# An antibody Fv against a metallo-beta-lactamase domain protein

The starting design is an antibody Fv whose heavy chain (HC) and light chain (LC) sit against strands and loops of a metallo-beta-lactamase domain-containing protein from the Terrabacteria group. Every structure and outcome here is a computational prediction, not a measurement.

Target: MDVIHTPGHTLGHICLYHRRSKTLIAGDAMNIQEGKLIGANPDFTHDLHEASVTLKRLSHYDIQRIVSYHGGVFEDHPNQAILSLTH

Starting design: VH: EVQLQQSGAELVKPGASVKLSCTASGFSYKFYFMHWVKQRPEKGLEWIGRILPYNGKTKYDPKFQDKATITADTSSNTAYLQLSSLTSEDTAVYYCAGNDIFDDMYWGQGTTLTVSS VL: DIQMTQSPASLSASVGETVTITCRASGNINGNLAWYQQKQGKSPQLLVYNGDDLEDGVPSRFSGSGSGTQYSLKINSLQPEDFGSYYCQHHYNAPYTFGGGTKLEIK

A model of the two together, with the target as the first chain:
Amino acid sequence: MDVIHTPGHTLGHICLYHRRSKTLIAGDAMNIQEGKLIGANPDFTHDLHEASVTLKRLSHYDIQRIVSYHGGVFEDHPNQAILSLTH
Amino acid sequence: EVQLQQSGAELVKPGASVKLSCTASGFSYKFYFMHWVKQRPEKGLEWIGRILPYNGKTKYDPKFQDKATITADTSSNTAYLQLSSLTSEDTAVYYCAGNDIFDDMYWGQGTTLTVSS
Amino acid sequence: DIQMTQSPASLSASVGETVTITCRASGNINGNLAWYQQKQGKSPQLLVYNGDDLEDGVPSRFSGSGSGTQYSLKINSLQPEDFGSYYCQHHYNAPYTFGGGTKLEIK
């Protein structure tokens, strides 16, 4: 398990990356709703620099699936979907 | 301790159908994929298809598309392989295999199917 | 669909020898290759995942390598328990096809 610091609207949040399965275990920064990847509410994201840094860190990983703490698996081009969460 | 237990050996006539089962014990509903694999001695291992028990979606190797139907029952932690229009070419050992979300793999013991006229 | 070409189909070797088994994919599988050992009458057992990730409990004399379309399983210093059949399988996209297998026999 690799620890990825994912600062967003709350500092200190992390994701975990499982190298064997290429699974991103998402913290509160992302969730899965009705089969779609959703992020923290973008209207409350006031630190665009931190969002950009988070995106750069996640783009370093080849991600095949995203698992949320609330249950659910997202695998529809996860790296592209994460990029789309910025806007 | 996760284990996959497969149904017993089958002896069936050509033209019939058969339904093989694979039951997970332990924490089986965590399986992300359940796969079926065919093995004839001279042909090695052949991947048939897989199901996501979570939503029932399947994918098959095209050579098995019209032969095999994979289903799952999450309430009983069981995956099934139905084989139709049986011929002598279907005589084989059939394995189920499952992987969890982290790609840890578990294999069943195999079920021998004999198709004999 | 990606097809796996495994070689050799059979191999005779003595205890203590080093052997190499190869698999070639018909398209890029980006390291998504598994190696299995199967002893007669038993289920396949995973040895290597993701091309070079040795499974827990597998002896370190086994190693996987390769990238793209070319992959190898190397067994250093063969032991009596290593004889049996070996298969590669890609896990890149469905169908997750196997190689034709290699029967490793004692010389």
């Amino acid at each position: 398990m690799d620890v990825i610091h994912t600062p967003g609207h709350t500092l200190g949040h992390i994701c975990l990356y499982h190298r064997r399965s290429k699974t991103l275990i998402a913290g509160d920064a992302m969730n899965i709703q009705e089969g779609k990847l959703i992020g923290a509410n973008p209207d409350f994201t006031h630190d665009l620099h931190e969002a950009s840094v988070t995106l750069k860190r996640l783009s370093h990983y080849d991600i095949q699936r995203i698992v949320s703490y609330h249950g659910g698996v997202f695998e529809d081009h996860p790296n592209q979907a994460i990029l789309s969460l910025t806007h | 301790e996760v284990q996959l237990q497969q149904s017993g050996a089958e002896l069936v006539k050509p033209g019939a159908s058969v339904k093989l089962s694979c039951t997970a014990s332990g924490f089986s509903y965590k399986f992300y994929f359940m796969h079926w694999v065919k093995q004839r001695p001279e042909k090695g291992l052949e991947w048939i298809g897989r199901i996501l028990p979570y939503n029932g979606k399947t994918k098959y190797d095209p050579k098995f598309q019209d032969k095999a139907t994979i289903t799952a029952d999450t309430s009983s932690n069981t995956a099934y392989l139905q084989l139709s229009s049986l011929t002598s070419e279907d005589t084989a050992v059939y394995y189920c295999a499952g992987n969890d979300i982290f790609d840890d793999m578990y294999w069943g013991q195999g079920t021998t199917l004999t198709v004999s006229s | 669909d990606i097809q796996m070409t495994q070689s050799p189909a059979s191999l005779s070797a003595s205890v203590g020898e080093t052997v190499t088994i190869t698999c070639r994919a018909s398209g890029n599988i980006n390291g998504n290759l598994a190696w299995y050992q199967q002893k007669q009458g038993k289920s396949p057992q995973l040895l290597v995942y993701n091309g070079d990730d040795l499974e827990d409990g597998v002896p370190s004399r086994f190693s996987g390598s390769g990238s793209g379309t070319q992959y190898s399983l190397k067994i250093n210093s063969l032991q009596p328990e290593d004889f049996g059949s070996y298969y590669c399988q890609h896990h890149y996209n469905a169908p997750y096809t196997f190689g034709g297998g290699t029967k490793l026999e004692i010389k």

Numbering is sequential along each chain. Binder residues are marked HC or LC; unmarked ones belong to the target.

In CDR-H3, HC Ile101 lies against target Arg65, Val67 and Val73, and HC Phe102 against Met1, His18 and Ile25. HC Asp103 forms a salt bridge with Arg65, while HC Asp104 and LC Glu55 pair with Arg20. Each step mutates the working design, the best so far, and is compared with it.

## CDR-H3 and its neighbors

Step 1. What happens on changing HC Tyr32 to Pro, HC Ile101 to Val and LC Glu55 to Pro?

Prediction: A large loss, with no reliable placement on the target. HC Tyr32 in CDR-H1 normally contacts Arg65 and Val73 and hydrogen-bonds to Glu75. Proline can replace neither that bond nor the salt bridge from LC Glu55 in CDR-L2, and valine offers less hydrophobic surface.

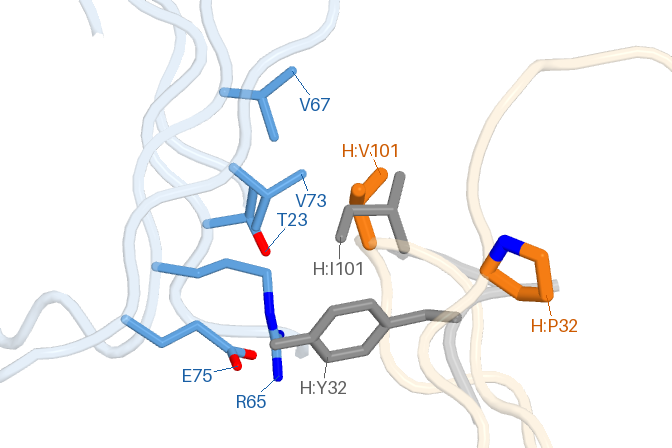
HC Ile101 to Val and HC Tyr32 to Pro, with old side chains gray, new ones orange, and target residues including Arg65, Val73 and Glu75 blue. Only one of the repeated predictions is pictured each time, with dashes for its possible hydrogen bonds; only those that persist from model to model count as bonds in the text.

Step 2. How about HC Asp103 to Ser with LC Asn30 to His?

Prediction: The calculation strongly disfavors the pair and leaves the pose uncertain. Serine lacks the charge to pair with Arg65, plausibly the greater cost, since LC Asn30 in CDR-L1 only grazes Lys22 and Asp62.

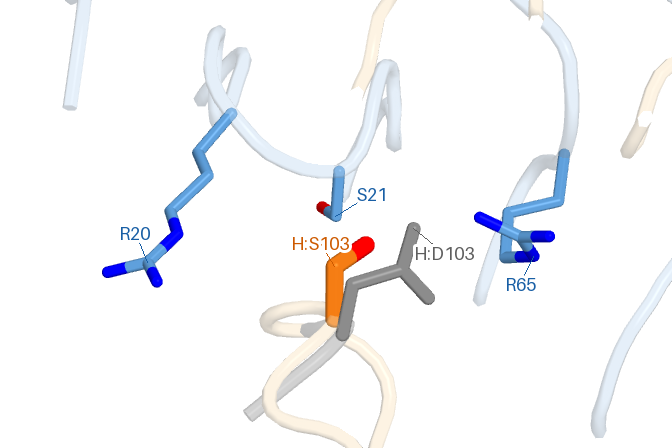
HC Asp103 to Ser near Arg20, Ser21 and Arg65.

Step 3. What follows from HC Ile101 to Glu and HC Met105 to Tyr?

Prediction: The variant comes out far behind, without a dependable pose. Glutamate might seem to suit Arg65, but it also brings charge toward hydrophobic Val67 and Val73. HC Met105 merely brushes Arg20, though a bulky replacement could disturb the loop.

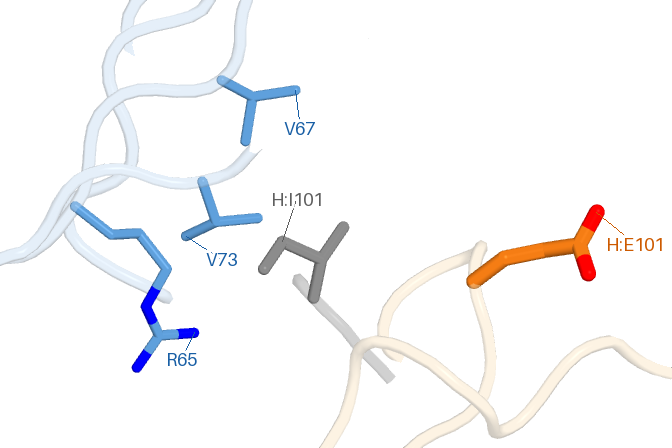
HC Ile101 to Glu, overlaid on the earlier pose beside Arg65, Val67 and Val73.

Step 4. How does HC Phe102 to Ile fare alongside LC Asn32 to Ser?

Prediction: It is much less likely to bind, by the model, and cannot be placed confidently. Branched isoleucine may fit Met1, His18 and Ile25 less well than a flat ring, and shorter serine may miss the hydrogen bond from LC Asn32 to Lys22.

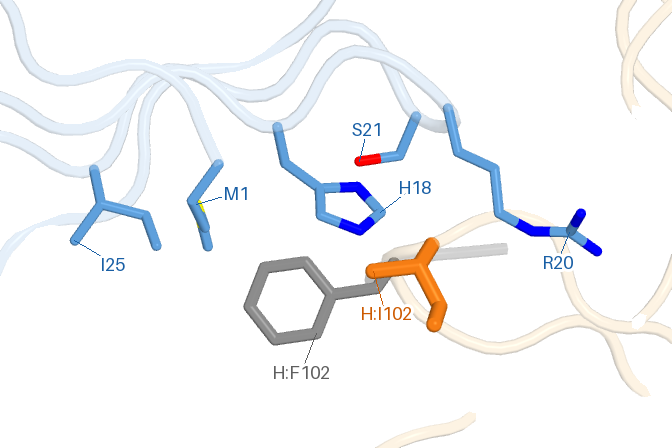
HC Phe102 to Ile, overlaid on the earlier pose near Met1, His18 and Ile25.

## Around target Arg20 and His18

Step 5. What comes of HC Asp104 to Glu, LC Tyr49 to Val and LC Asn50 to Ser?

Prediction: The trio is predicted to be tolerated, about level with the working design, and is not kept. Each replacement preserves its role at Arg20: a salt bridge, framework packing and a hydrogen bond to the target backbone, respectively. The pose shifts, HC Tyr32 loses its contacts, HC Phe31 meets Gly72, and HC Phe33 and HC Arg50 reach Glu75.

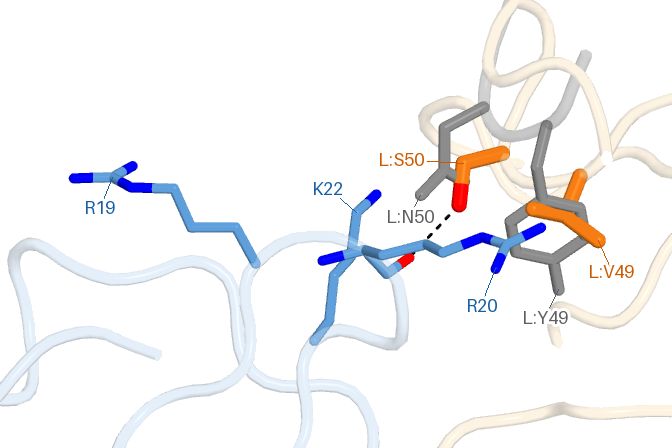
LC Asn50 to Ser and LC Tyr49 to Val near Arg19, Arg20 and Lys22.

Step 6. And HC Phe102 to Met with LC Tyr49 to Phe?

Prediction: These are predicted to be severely damaging, and no trustworthy pose emerges. Methionine is hydrophobic but flexible, so it may cover Met1, His18 and Ile25 poorly. The LC mutation removes only a hydroxyl from the ring against Arg20.

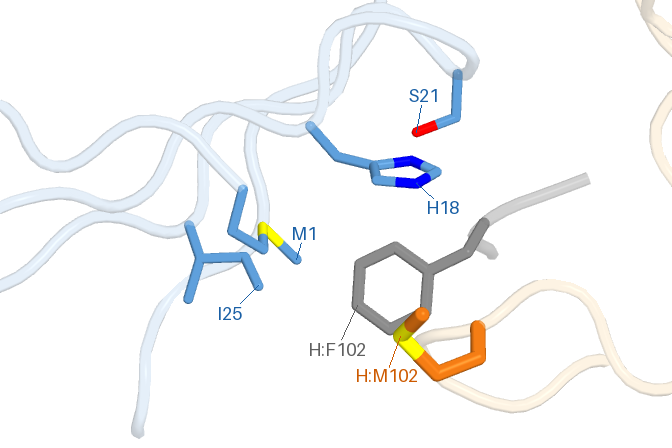
HC Phe102 to Met near Met1, His18 and Ile25.

Step 7. What does the model make of HC Phe102 to Gln and HC Asp104 to His?

Prediction: A heavy loss, with docking unresolved. Glutamine brings a polar amide to a largely hydrophobic patch, and histidine removes a negative partner for Arg20. Either could be responsible.

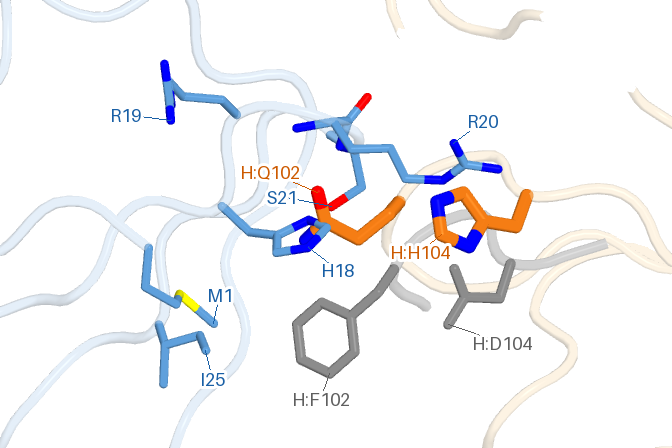
HC Phe102 to Gln and HC Asp104 to His, overlaid on the earlier pose near His18, Arg20 and Ile25.

Step 8. What if HC Phe102 to Ile accompanies HC Asp104 to Gly?

Prediction: The calculation disfavors this by a wide margin and finds no convincing placement. The ring against His18 is again absent, while glycine gives up the Arg20 salt bridge and may loosen CDR-H3.

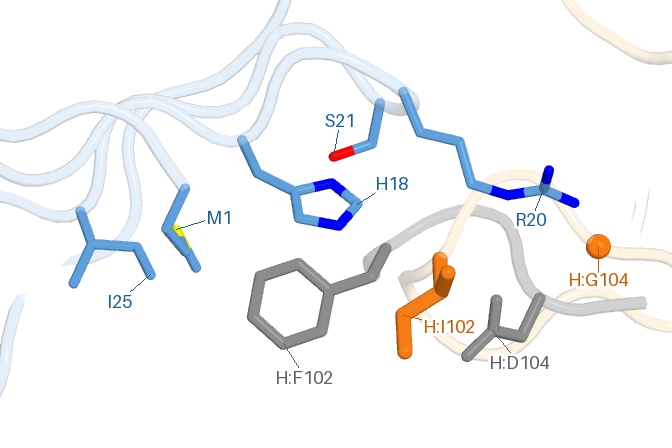
HC Phe102 to Ile and HC Asp104 to Gly, overlaid on the earlier pose near His18, Arg20 and Ile25.

Step 9. Where do HC Phe102 to His and LC Tyr49 to Gln leave the design?

Prediction: Far behind, with its position in doubt. Histidine keeps a ring but is smaller and more polar, probably a poor match for Met1 and Ile25. Glutamine also alters the surface supporting Arg20.

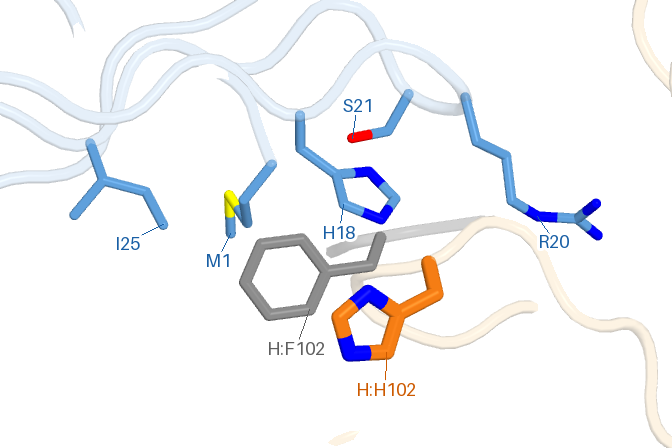
HC Phe102 to His, overlaid on the earlier pose near Met1, His18 and Ile25.

Step 10. What results from HC Tyr32 to Trp and LC Glu55 to Ala?

Prediction: Binding becomes much less likely, by the model, and the pose is unsettled. Tryptophan is larger and lacks the hydroxyl suited to Glu75, while alanine cannot pair with Arg20. Since step 5 tolerates losing the HC Tyr32 contacts, crowding or the missing charge seems the likelier cause.

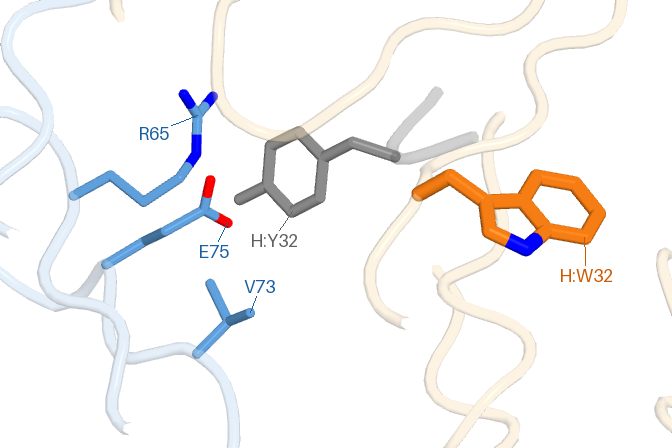
HC Tyr32 to Trp near Arg65, Val73 and Glu75.

## The edges and center of the site

Step 11. What is the effect of HC Tyr29 to His, HC Asn99 to His and HC Asp104 to Asn?

Prediction: A steep loss, with no reliable complex. The first two positions have no steady hold on the target. Asparagine keeps aspartate's shape without its charge, so the Arg20 salt bridge is the natural suspect.

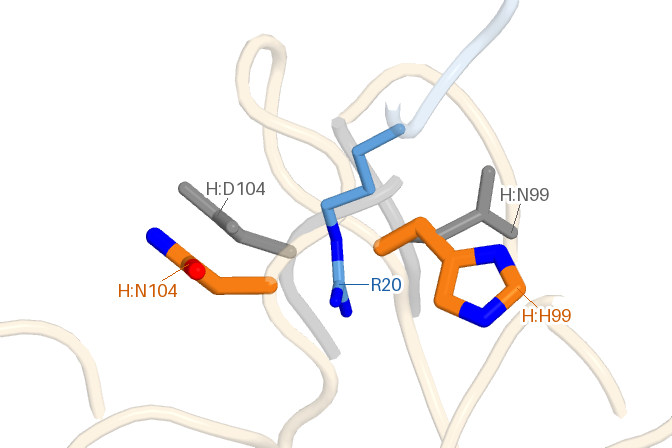
HC Asp104 to Asn and HC Asn99 to His, overlaid on the earlier pose with Arg20.

Step 12. What about HC Asn99 to His, LC Asn30 to Arg and LC Gly31 to Asn?

Prediction: The calculation strongly favors this set, which becomes the working design. Long, positive LC Arg30 turns a glancing contact into a salt bridge with Asp62. HC His99 just reaches Arg65, and LC Asn31 makes no steady contact. HC Tyr32 lets go, while HC Phe31 settles against Val67 and Val73 and HC Phe33 against Arg65. The salt bridge is a plausible contributor, but no mutation is tested alone.

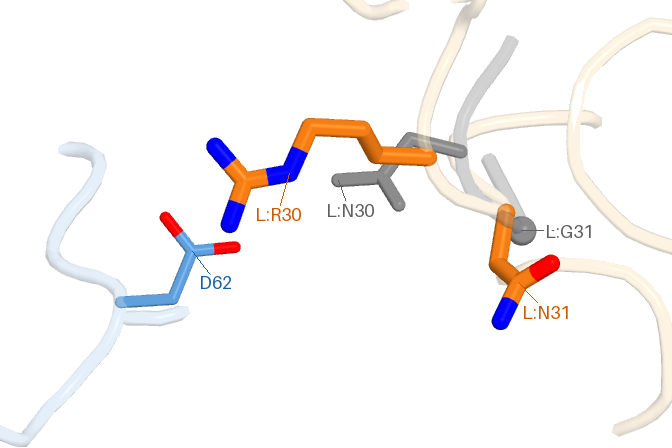
LC Asn30 to Arg and LC Gly31 to Asn, with target Asp62.

Step 13. How do HC Asp103 to Pro, LC Tyr49 to Leu and LC Glu55 to Ser perform?

Prediction: They come out far behind and give no credible pose. Acidic partners for both Arg65 and Arg20 disappear, and leucine changes the packing against Arg20. Proline may also upset the backbone hydrogen bond from HC Asp103 to Arg20.

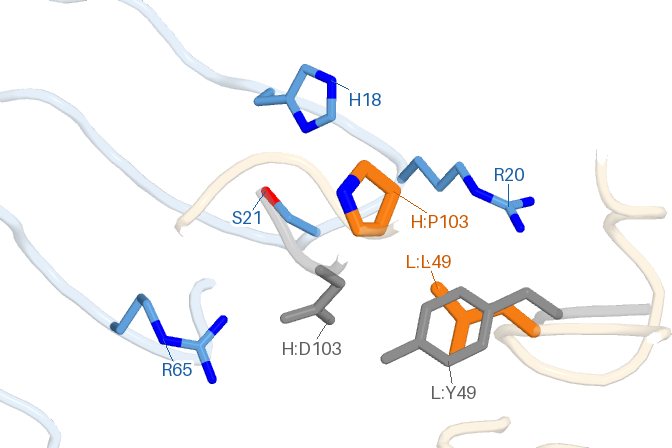
HC Asp103 to Pro and LC Tyr49 to Leu near Arg20, Ser21 and Arg65.

Step 14. What happens with LC Tyr49 to Asp and LC Tyr92 to Asn?

Prediction: The pair is predicted to be highly damaging, leaving placement uncertain. Aspartate loses packing surface and may crowd the acids already around Arg20. LC Tyr92 in CDR-L3 bonds to Gln64 through its backbone, so contacts alone do not explain any effect there.

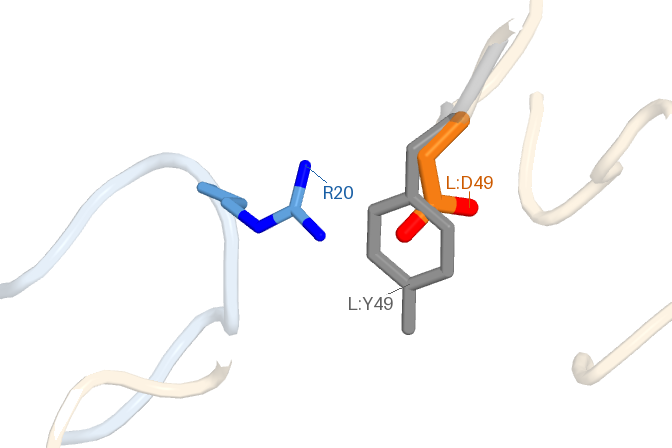
LC Tyr49 to Asp, overlaid on the earlier pose beside Arg20.

Step 15. And if HC Phe31 to Leu joins HC Phe102 to Leu?

Prediction: A major loss, without a confident fit. One ring normally covers Val67, Gly72 and Val73, the other Met1, His18 and Ile25. Leucine stays hydrophobic, suggesting that size or shape matters at one or both positions.

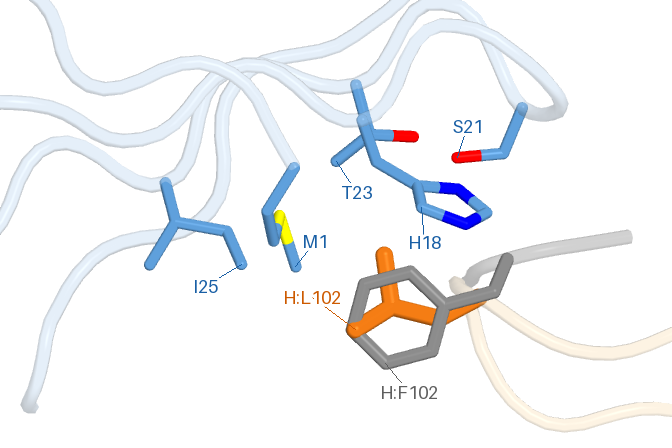
HC Phe102 to Leu near Met1, His18 and Ile25.

Step 16. What follows from HC Asp103 to Gly and LC Tyr49 to Phe?

Prediction: The variant is far less likely to bind, by the model, with no dependable pose. Glycine forfeits the Arg65 salt bridge and side-chain packing against Ser21, probably a greater disruption than removing the LC hydroxyl.

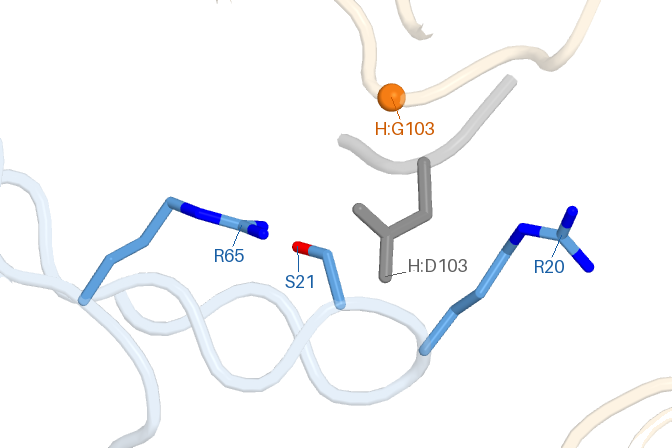
HC Asp103 to Gly, overlaid on the earlier pose near Arg20, Ser21 and Arg65.

## CDR-H1 and the target's Tyr69 loop

Step 17. What comes of HC Phe31 to Tyr and LC Tyr96 to Arg?

Prediction: A clear gain, and both mutations are carried forward. HC Tyr31 retains the ring's contacts, adds Tyr69, and hydrogen-bonds to the backbone of Tyr69 and Gly72. HC Tyr29 now meets Tyr69 too, and LC Asn32 bonds to Gln64. Position LC 96, previously without steady contact, now puts positive charge near Arg65. The added hydroxyl thus seems the likelier benefit, though it is not isolated.

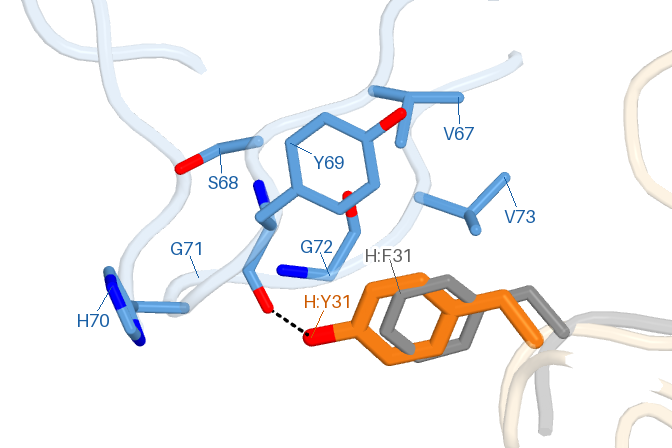
HC Phe31 to Tyr near Val67, Tyr69, Gly72 and Val73.

Step 18. How do HC Tyr29 to Asp and LC Gly51 to Ala compare?

Prediction: They come out about even and are not adopted. HC Asp29 loses the Tyr69 contact, and HC Tyr31 releases Val67 and Tyr69. LC position 51 has no steady contact either way. The contacts do not explain why these losses cost so little.

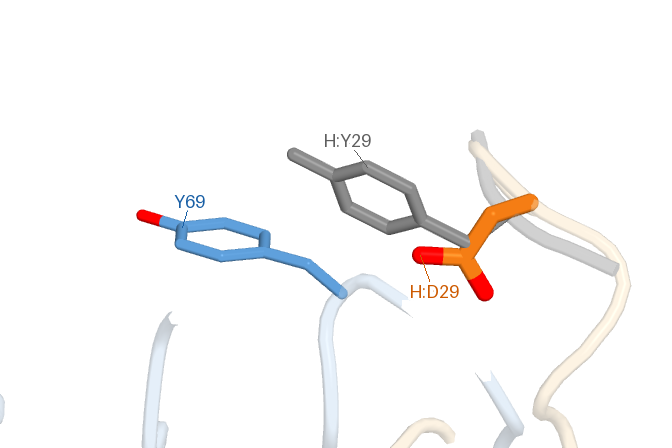
HC Tyr29 to Asp beside target Tyr69.

## What this target wants

The best design comes from step 17, carrying HC Tyr31, HC His99, LC Arg30, LC Asn31 and LC Arg96. It is predicted to be far ahead of the start, with moderate confidence in its interface.

Final design: VH: EVQLQQSGAELVKPGASVKLSCTASGFSYKYYFMHWVKQRPEKGLEWIGRILPYNGKTKYDPKFQDKATITADTSSNTAYLQLSSLTSEDTAVYYCAGHDIFDDMYWGQGTTLTVSS VL: DIQMTQSPASLSASVGETVTITCRASGNIRNNLAWYQQKQGKSPQLLVYNGDDLEDGVPSRFSGSGSGTQYSLKINSLQPEDFGSYYCQHHYNAPRTFGGGTKLEIK

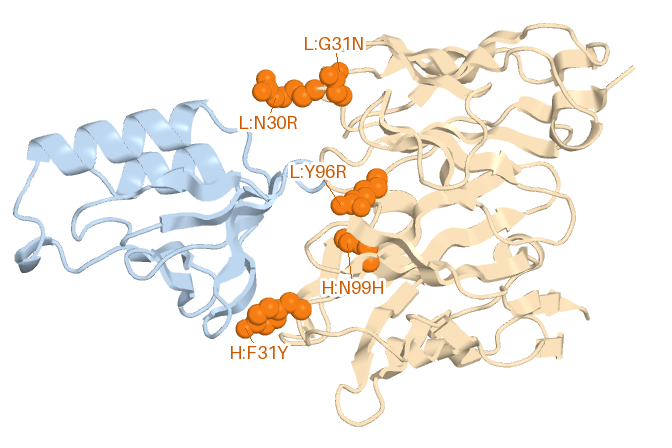
The whole final complex, with the target pale blue, the binder pale orange, and side chains that differ from the start as orange spheres.

Because mutations always come in groups, each preference is an inference. The predictions favor a CDR-H3 core with hydrophobic HC Ile101 against Arg65 and Val67, and HC Phe102 against Met1, His18 and Ile25. They favor acids at HC 103 for Arg65, and at HC 104 and LC 55 for Arg20. At the edges, they favor arginine at LC 30 for Asp62 and tyrosine at HC 31 for the Tyr69 loop.

Glutamate at HC 104, valine at LC 49 and serine at LC 50 are tolerated together, and the Tyr69 contact of HC Tyr29 appears dispensable. The predictions argue against replacing HC Phe102, even with another hydrophobic residue, putting charge at HC 101, or neutralizing the acids that hold Arg20 and Arg65.